Nanobody mutations at the interface with a CSD domain-containing protein

The starting design was a 123-residue nanobody that set all three CDR loops against a largely aromatic strand surface of its target, a CSD domain-containing protein. All structures and effects on binding described here were computed, and none was measured.

Target sequence: MPVGRVKWFNAEKGFGFIEHPGHPDVFAHYSAIKSQGFRKLNEGDEVEFEVEEGQRGKGPQAKNIVVTKAAPEGGNNSRPQRQSRW

Starting design: EVQLVESGGGLVQAGGSLRLSCAASGFISDFLLEGWYRQAPGKQRVVVASITSGGNTFYSNSVKGRFTISRDNAKNTVYLQMNSLKPEDTAVYYCAKFSLSGRTSSGYVADYWGQGTQVTVSS

A model of the two together, with the target as the first chain:
Amino acid sequence: MPVGRVKWFNAEKGFGFIEHPGHPDVFAHYSAIKSQGFRKLNEGDEVEFEVEEGQRGKGPQAKNIVVTKAAPEGGNNSRPQRQSRW
Amino acid sequence: EVQLVESGGGLVQAGGSLRLSCAASGFISDFLLEGWYRQAPGKQRVVVASITSGGNTFYSNSVKGRFTISRDNAKNTVYLQMNSLKPEDTAVYYCAKFSLSGRTSSGYVADYWGQGTQVTVSS
Repeated sequence: MPVGRVKWFNAEKGFGFIEHPGHPDVFAHYSAIKSQGFRKLNEGDEVEFEVEEGQRGKGPQAKNIVVTKAAPEGGNNSRPQRQSRW
Repeated sequence: EVQLVESGGGLVQAGGSLRLSCAASGFISDFLLEGWYRQAPGKQRVVVASITSGGNTFYSNSVKGRFTISRDNAKNTVYLQMNSLKPEDTAVYYCAKFSLSGRTSSGYVADYWGQGTQVTVSS
């Protein structure tokens, strides 16, 4: 089962990327998240997932993403201000 | 350059329906995702519905069961069918399309936004 770490996830736009060691980053969309009630990933979450190769060379996409270890900062709400990407 | 043009907005009474269209003027070869987003006065823009290049869909909880996103590849157009409209659906609706900006930019995504179309639902 592929494992990786969430590189970033934009909840407004509904997608992000997973770092997959030794492989290209993997696109992650809300629809691929297998957690009940939560459709959000946080930077630094450790995840298990499946990789689907993109059609027509569009790169890998994640399927059936499960958070296996939540990032420490996401649980305490004490993290320093993050840089906005948008 | 790709341009996105929304249409189909307007004033409608609660319980009514509207169909939004988003026509794209060009092709994006490394397209990842497109969808509909809305911004009510004084609030942040939020996702309403999106569809991946592979056809997987997402709906926010507030619209699930009432709105349907679909794509017509022949017309290069994405639609949002909005049924059972409520006053809280009042917002400017934007279509957007997202692509990778080259192979080195997995942490950076190029985005294309339309100008927005107003939807007003009266009670």

Numbering is sequential along each chain and follows no antibody scheme. Binder Leu32, Leu33, Phe98, Leu100 and Val109 covered target Trp8, Phe15, Phe17 and Phe27. In CDR2, Ser50 and Thr52 met target His29, and Phe58 met target Tyr30. Binder Tyr37, Phe98 and Asp111 gathered around target Lys13. This design was the first reference, meaning the best design so far, from which each new one was made and against which it was compared.

The first mutation, F58T, replaced the CDR2 ring resting against target Tyr30. Predicted binding was weaker. The complex could not be modelled with confidence, but threonine was probably too small to replace the contact between two rings.

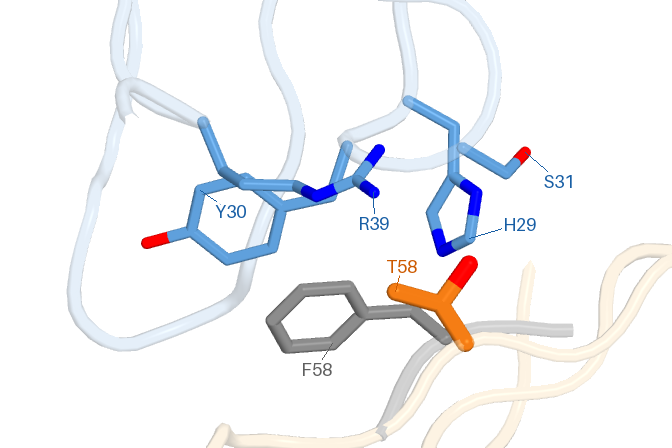
F58T is laid onto the earlier pose, with the old side chain gray, the new one orange and target His29, Tyr30, Ser31 and Arg39 blue. In every panel, a dashed line is a polar contact in that particular model; the text follows the consensus of the predictions, so the two can differ.

F58R put a long, charged side chain in the same place beside target Tyr30. This design was less likely to bind, by the model, and had no reliable placement. Both results suggested that an aromatic ring suited the site.

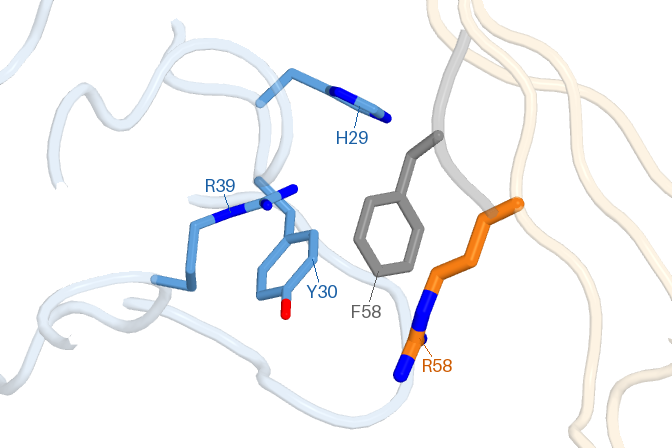
F58R is shown with target His29, Tyr30 and Arg39.

T52I/F98L changed the threonine against target His29 and the phenylalanine against target Lys13 and Phe15. Predicted affinity fell. The pose was uncertain, and either the lost hydroxyl or the lost ring could have been responsible.

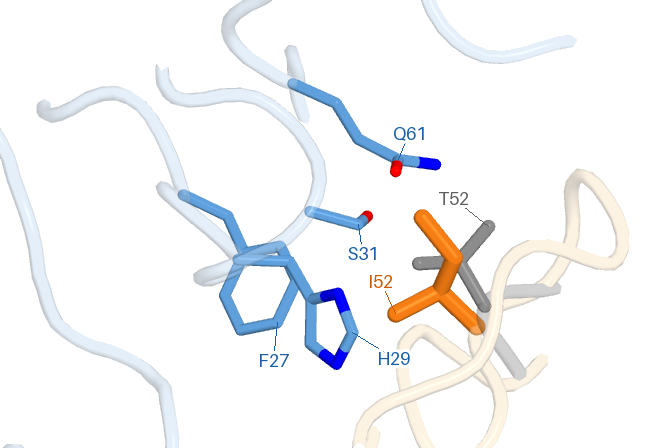
T52I is shown with target Phe27, His29, Ser31 and Gln61.

L32Y/S106K altered a leucine touching target Phe27 and a serine that lay against target Phe17 and hydrogen-bonded to Lys7, Asp25 and, through its backbone, Trp8. The pair was predicted to be harmful. No dependable structure emerged, although the new lysine may have been repelled by target Lys7.

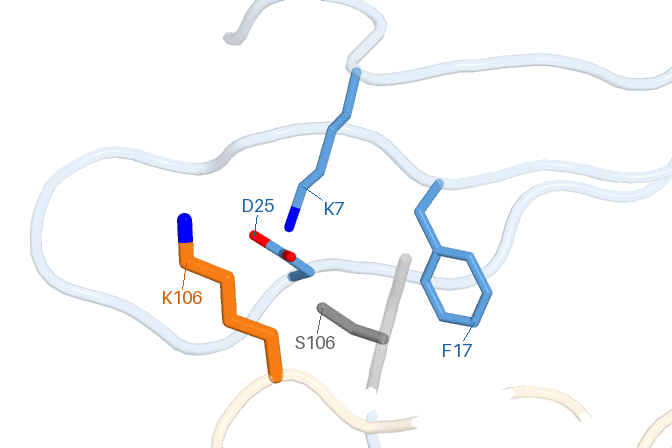
S106K is laid onto the earlier pose beside target Lys7, Phe17 and Asp25.

V109L lengthened a CDR3 side chain seated on target Trp8 and Phe15. It came out behind in the prediction, leaving the starting design as the reference. Its placement was unresolved; the compact valine perhaps fitted those rings better.

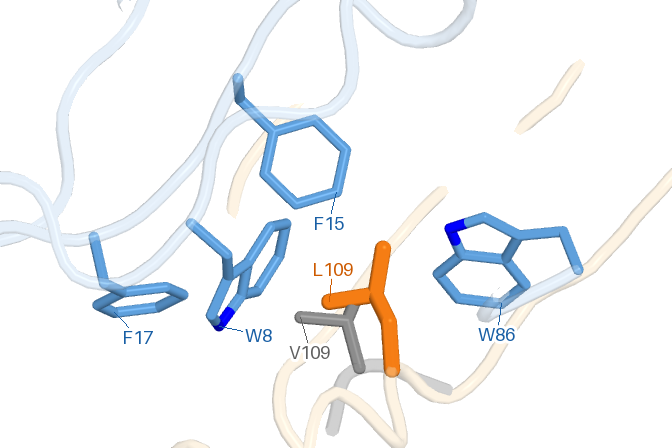
V109L is laid onto the earlier pose beside target Trp8, Phe15, Phe17 and Trp86.

G54N added a side chain at a CDR2 position with no consistent target contact. Predicted affinity rose sharply, and the design became the reference. Asn54 hydrogen-bonded to target Glu52 and Gln61 and to the backbone of Glu53 and Gln55, while binder Ser106 lost its bond to target Lys7. An amide both donates and accepts hydrogen bonds, which probably suited this polar patch.

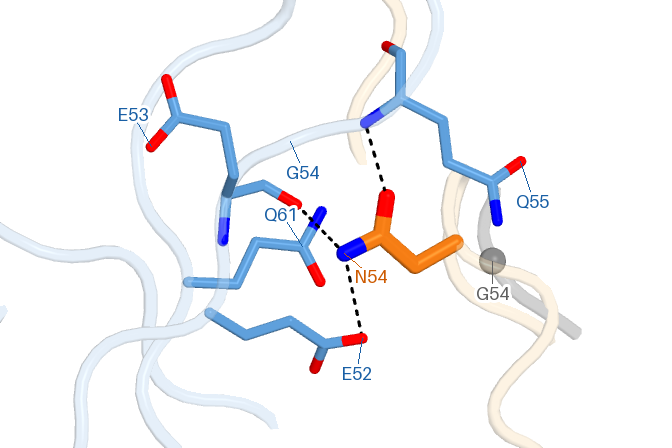
G54N is shown with target residues Glu52 through Gln55 and Gln61.

F31P/D111E replaced a CDR1 ring that grazed target Lys58 and lengthened the aspartate paired with target Lys13. The mutations were predicted to be harmless but offered no clear gain and were not kept. Glu111 preserved the salt bridge, Pro31 remained peripheral and binder Asp30 gained contact with target Lys58. The retained charge probably explained why little changed.

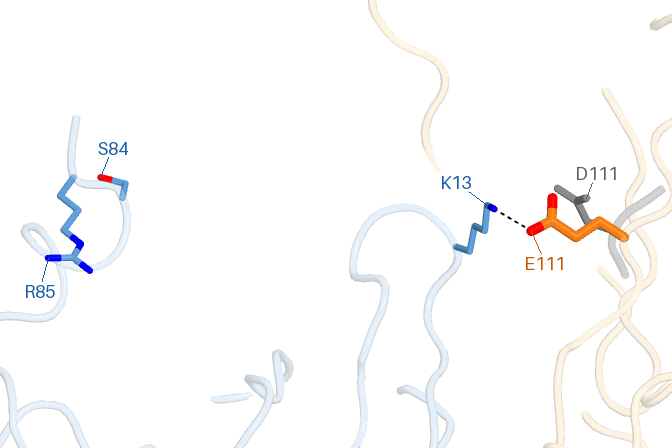
D111E is shown with target Lys13, Ser84 and Arg85.

S53K replaced a CDR2 serine that touched target Lys58 and hydrogen-bonded to Gln61. Predicted binding was far weaker, with no trustworthy pose. Lysine plausibly crowded the site, broke the hydrogen bond and brought like charges together.

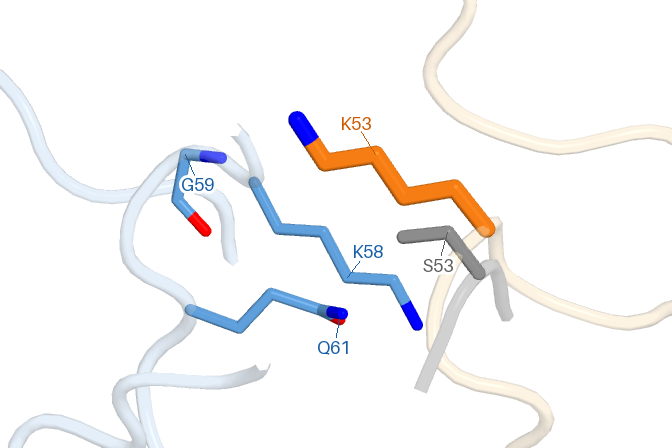
S53K is shown with target Lys58, Gly59 and Gln61.

N54S/Y108D shortened the asparagine bonded to the target patch around Glu52 and replaced a CDR3 tyrosine with no persistent contact. The design came out behind in the prediction. Ser54 bonded only to target Gln61, and Asp108 found no partner, so the reduced network at position 54 seemed the likelier cause.

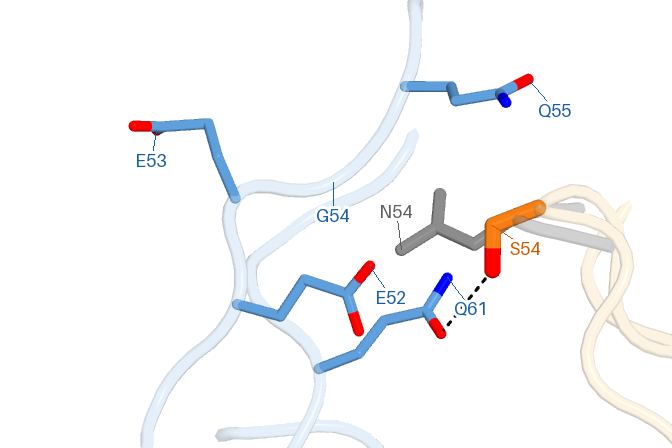
N54S is shown with target residues Glu52 through Gln55 and Gln61.

S101A/A110R changed two CDR3 residues, neither in regular contact with the target. Predicted affinity was essentially unchanged, and the reference stood. Ala101 stayed clear and Arg110 only brushed target Trp86, consistent with both lying outside the main interface.

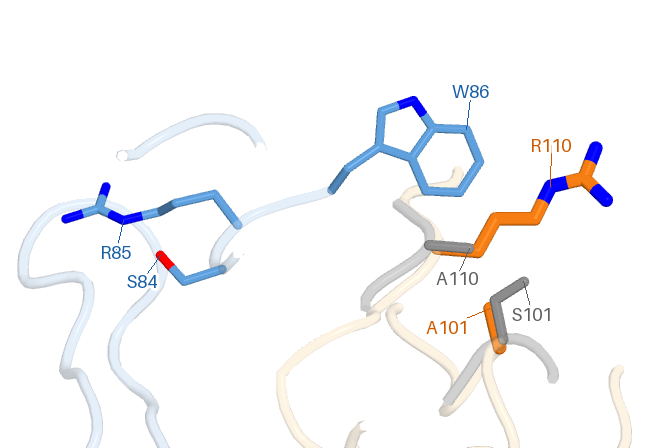
A110R and S101A are shown with target Ser84, Arg85 and Trp86.

L33V/T104Y trimmed the CDR1 leucine on target Phe15 and His29 and enlarged a CDR3 threonine that lacked a stable contact. This design was more likely to bind, by the model, and became the reference. Val33 kept both contacts and added target Phe27. Tyr104 lay against target Gly59 and Pro60 and hydrogen-bonded to the Pro60 backbone, while binder Asp30 gained a salt bridge to target Lys58. A flat ring probably suited the exposed glycine-proline loop, although neither mutation was tested alone.

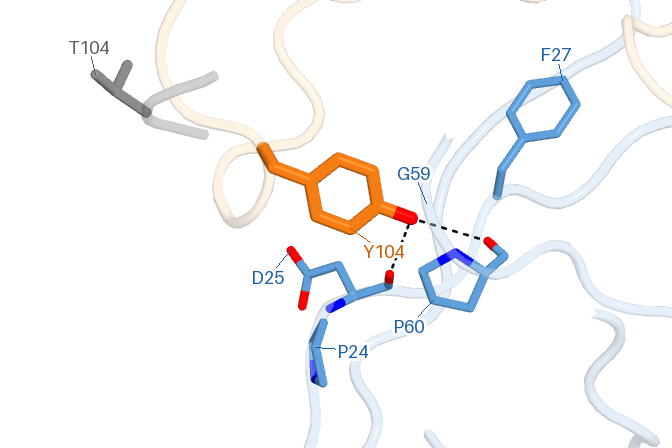
T104Y is shown with target Pro24, Asp25, Phe27, Gly59 and Pro60, with the old binder laid onto the new pose.

S53T/F98L added a methyl group to the serine beside target Lys58 and Gln61 and removed the ring against target Lys13 and Phe15. Predicted affinity fell steeply, and the binder could not be placed reliably. Both designs with a larger residue 53 had now lost ground, as had both with Leu98, so crowding, the missing ring or both may have contributed.

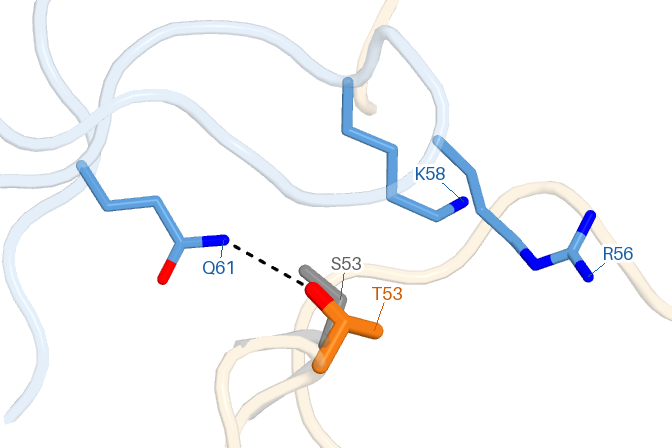
S53T is shown with target Arg56, Lys58 and Gln61.

I51H/T57S changed CDR2 residues in marginal contact with target His29 and Ser31, respectively. The pair was predicted to be harmful. Both contacts stayed marginal, while binder Leu32 lost contact with target Lys58. The local contacts did not explain the result.

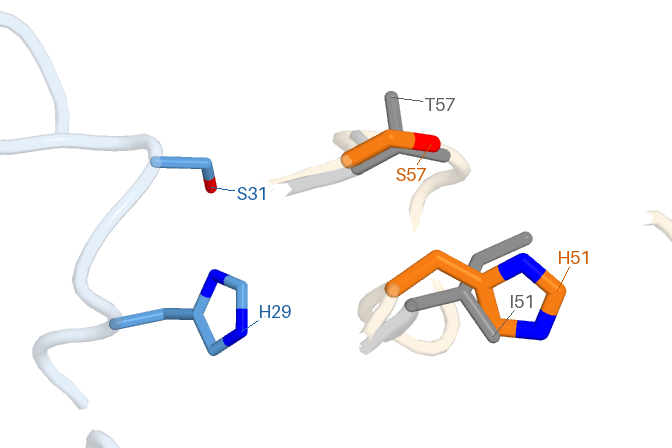
T57S and I51H are shown with target His29 and Ser31.

T57I/S105G changed the same threonine near target Ser31 and a CDR3 serine whose backbone bonded to target Lys7. Predicted binding was stronger, and both mutations entered the reference. Ile57 remained peripheral, but the Gly105 backbone bonded to target Lys7 and Trp8. New hydrogen bonds also joined binder Tyr104 to the backbone of target Gly59, and the binder Ser106 backbone to target Trp8, although binder Asp30 lost its packing against target Lys58. Glycine may have let CDR3 settle closer, but a contribution from Ile57 could not be excluded.

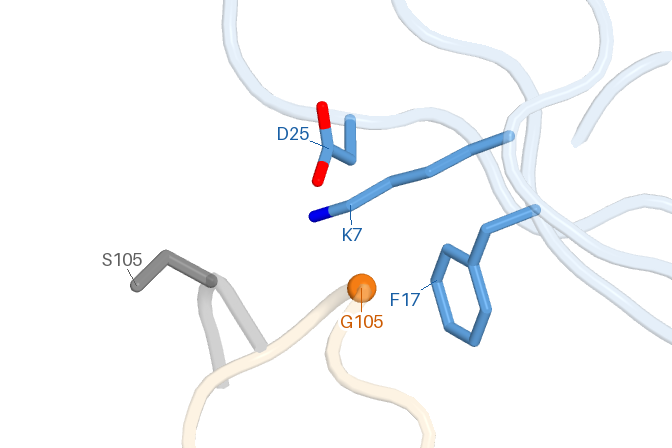
S105G is shown with target Lys7, Phe17 and Asp25, with the old binder laid onto the new pose.

N54G/G105S restored two starting residues, replacing the asparagine engaged with target Glu52 through Gln55 and the glycine bonded to target Lys7 and Trp8. It came out far behind in the prediction. Binder Gly54 held no lasting contact, and Ser105 only skimmed target Lys7 and Asp25. Binder Asp30 lost its salt bridge, and Thr52 and Phe58 lost contact with target Phe27 and Ser31, respectively. The replaced residues may therefore have helped seat the wider interface.

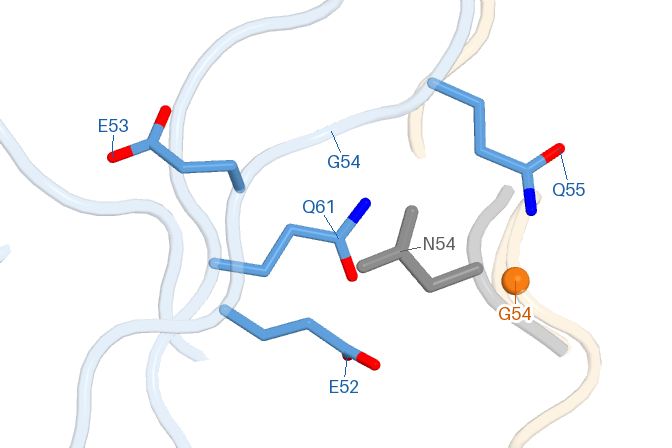
N54G is shown with target residues Glu52 through Gln55 and Gln61.

V33F/S50T enlarged the valine on target Phe15, Phe27 and His29 and the serine hydrogen-bonded to His29. By the model, this design was much less likely to bind. Phe33 touched the same residues, but Thr50 lost the hydrogen bond. Binder Thr52, Asn54 and Phe98 also lost packing against target Phe27, Gln55 and Phe15, respectively, suggesting that extra bulk wedged the surfaces apart.

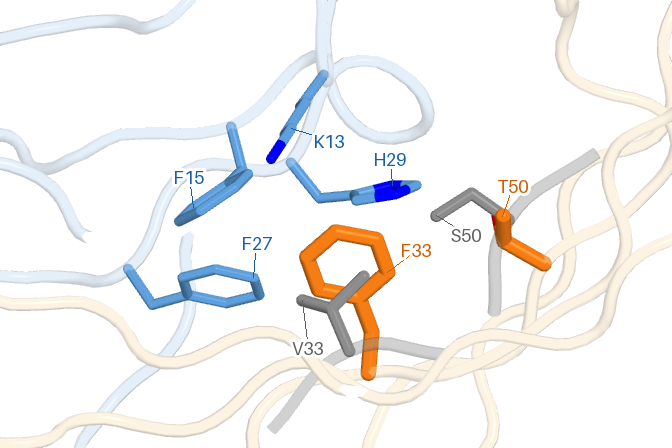
V33F and S50T are shown with target Lys13, Phe15, Phe27 and His29.

The best design overall carried L33V/G54N/T57I/T104Y/S105G. Its predicted binding was far stronger than that of the starting design, and its interface was modelled with moderate confidence.

Final design: EVQLVESGGGLVQAGGSLRLSCAASGFISDFLVEGWYRQAPGKQRVVVASITSNGNIFYSNSVKGRFTISRDNAKNTVYLQMNSLKPEDTAVYYCAKFSLSGRYGSGYVADYWGQGTQVTVSS

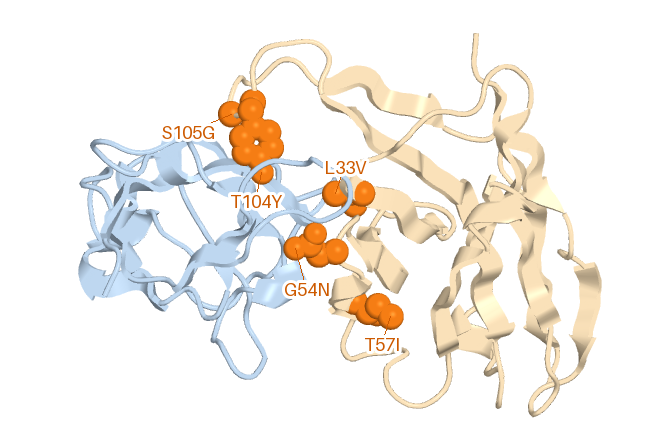
The final complex is shown with the target pale blue, the binder pale orange and side chains that differ from the start as orange spheres.

Against this target, the predictions favored close hydrophobic coverage of the aromatic surface, bordered by polar contacts. Binder Leu32, Val33, Leu100 and Val109 supplied aliphatic side chains, while Phe58 and Phe98 supplied rings against target Tyr30 and Phe15. The clearest single gain was an amide at binder position 54, reaching target Glu52 and the adjacent loop. Small serines at 50 and 53 bonded to target His29 and Gln61. Either acidic residue at 111 paired with target Lys13, and binder Asp30 paired with target Arg56 and Lys58. In CDR3, tyrosine at 104 and glycine at 105 were favored, each alongside another mutation.

The predictions argued against removing the ring at binder position 58, placing lysine at 53 or lengthening Val109. Paired mutations also cautioned, less specifically, against shortening Asn54, adding bulk at 32, 33, 50, 53 or 106, and replacing Ile51, Thr52 or Phe98.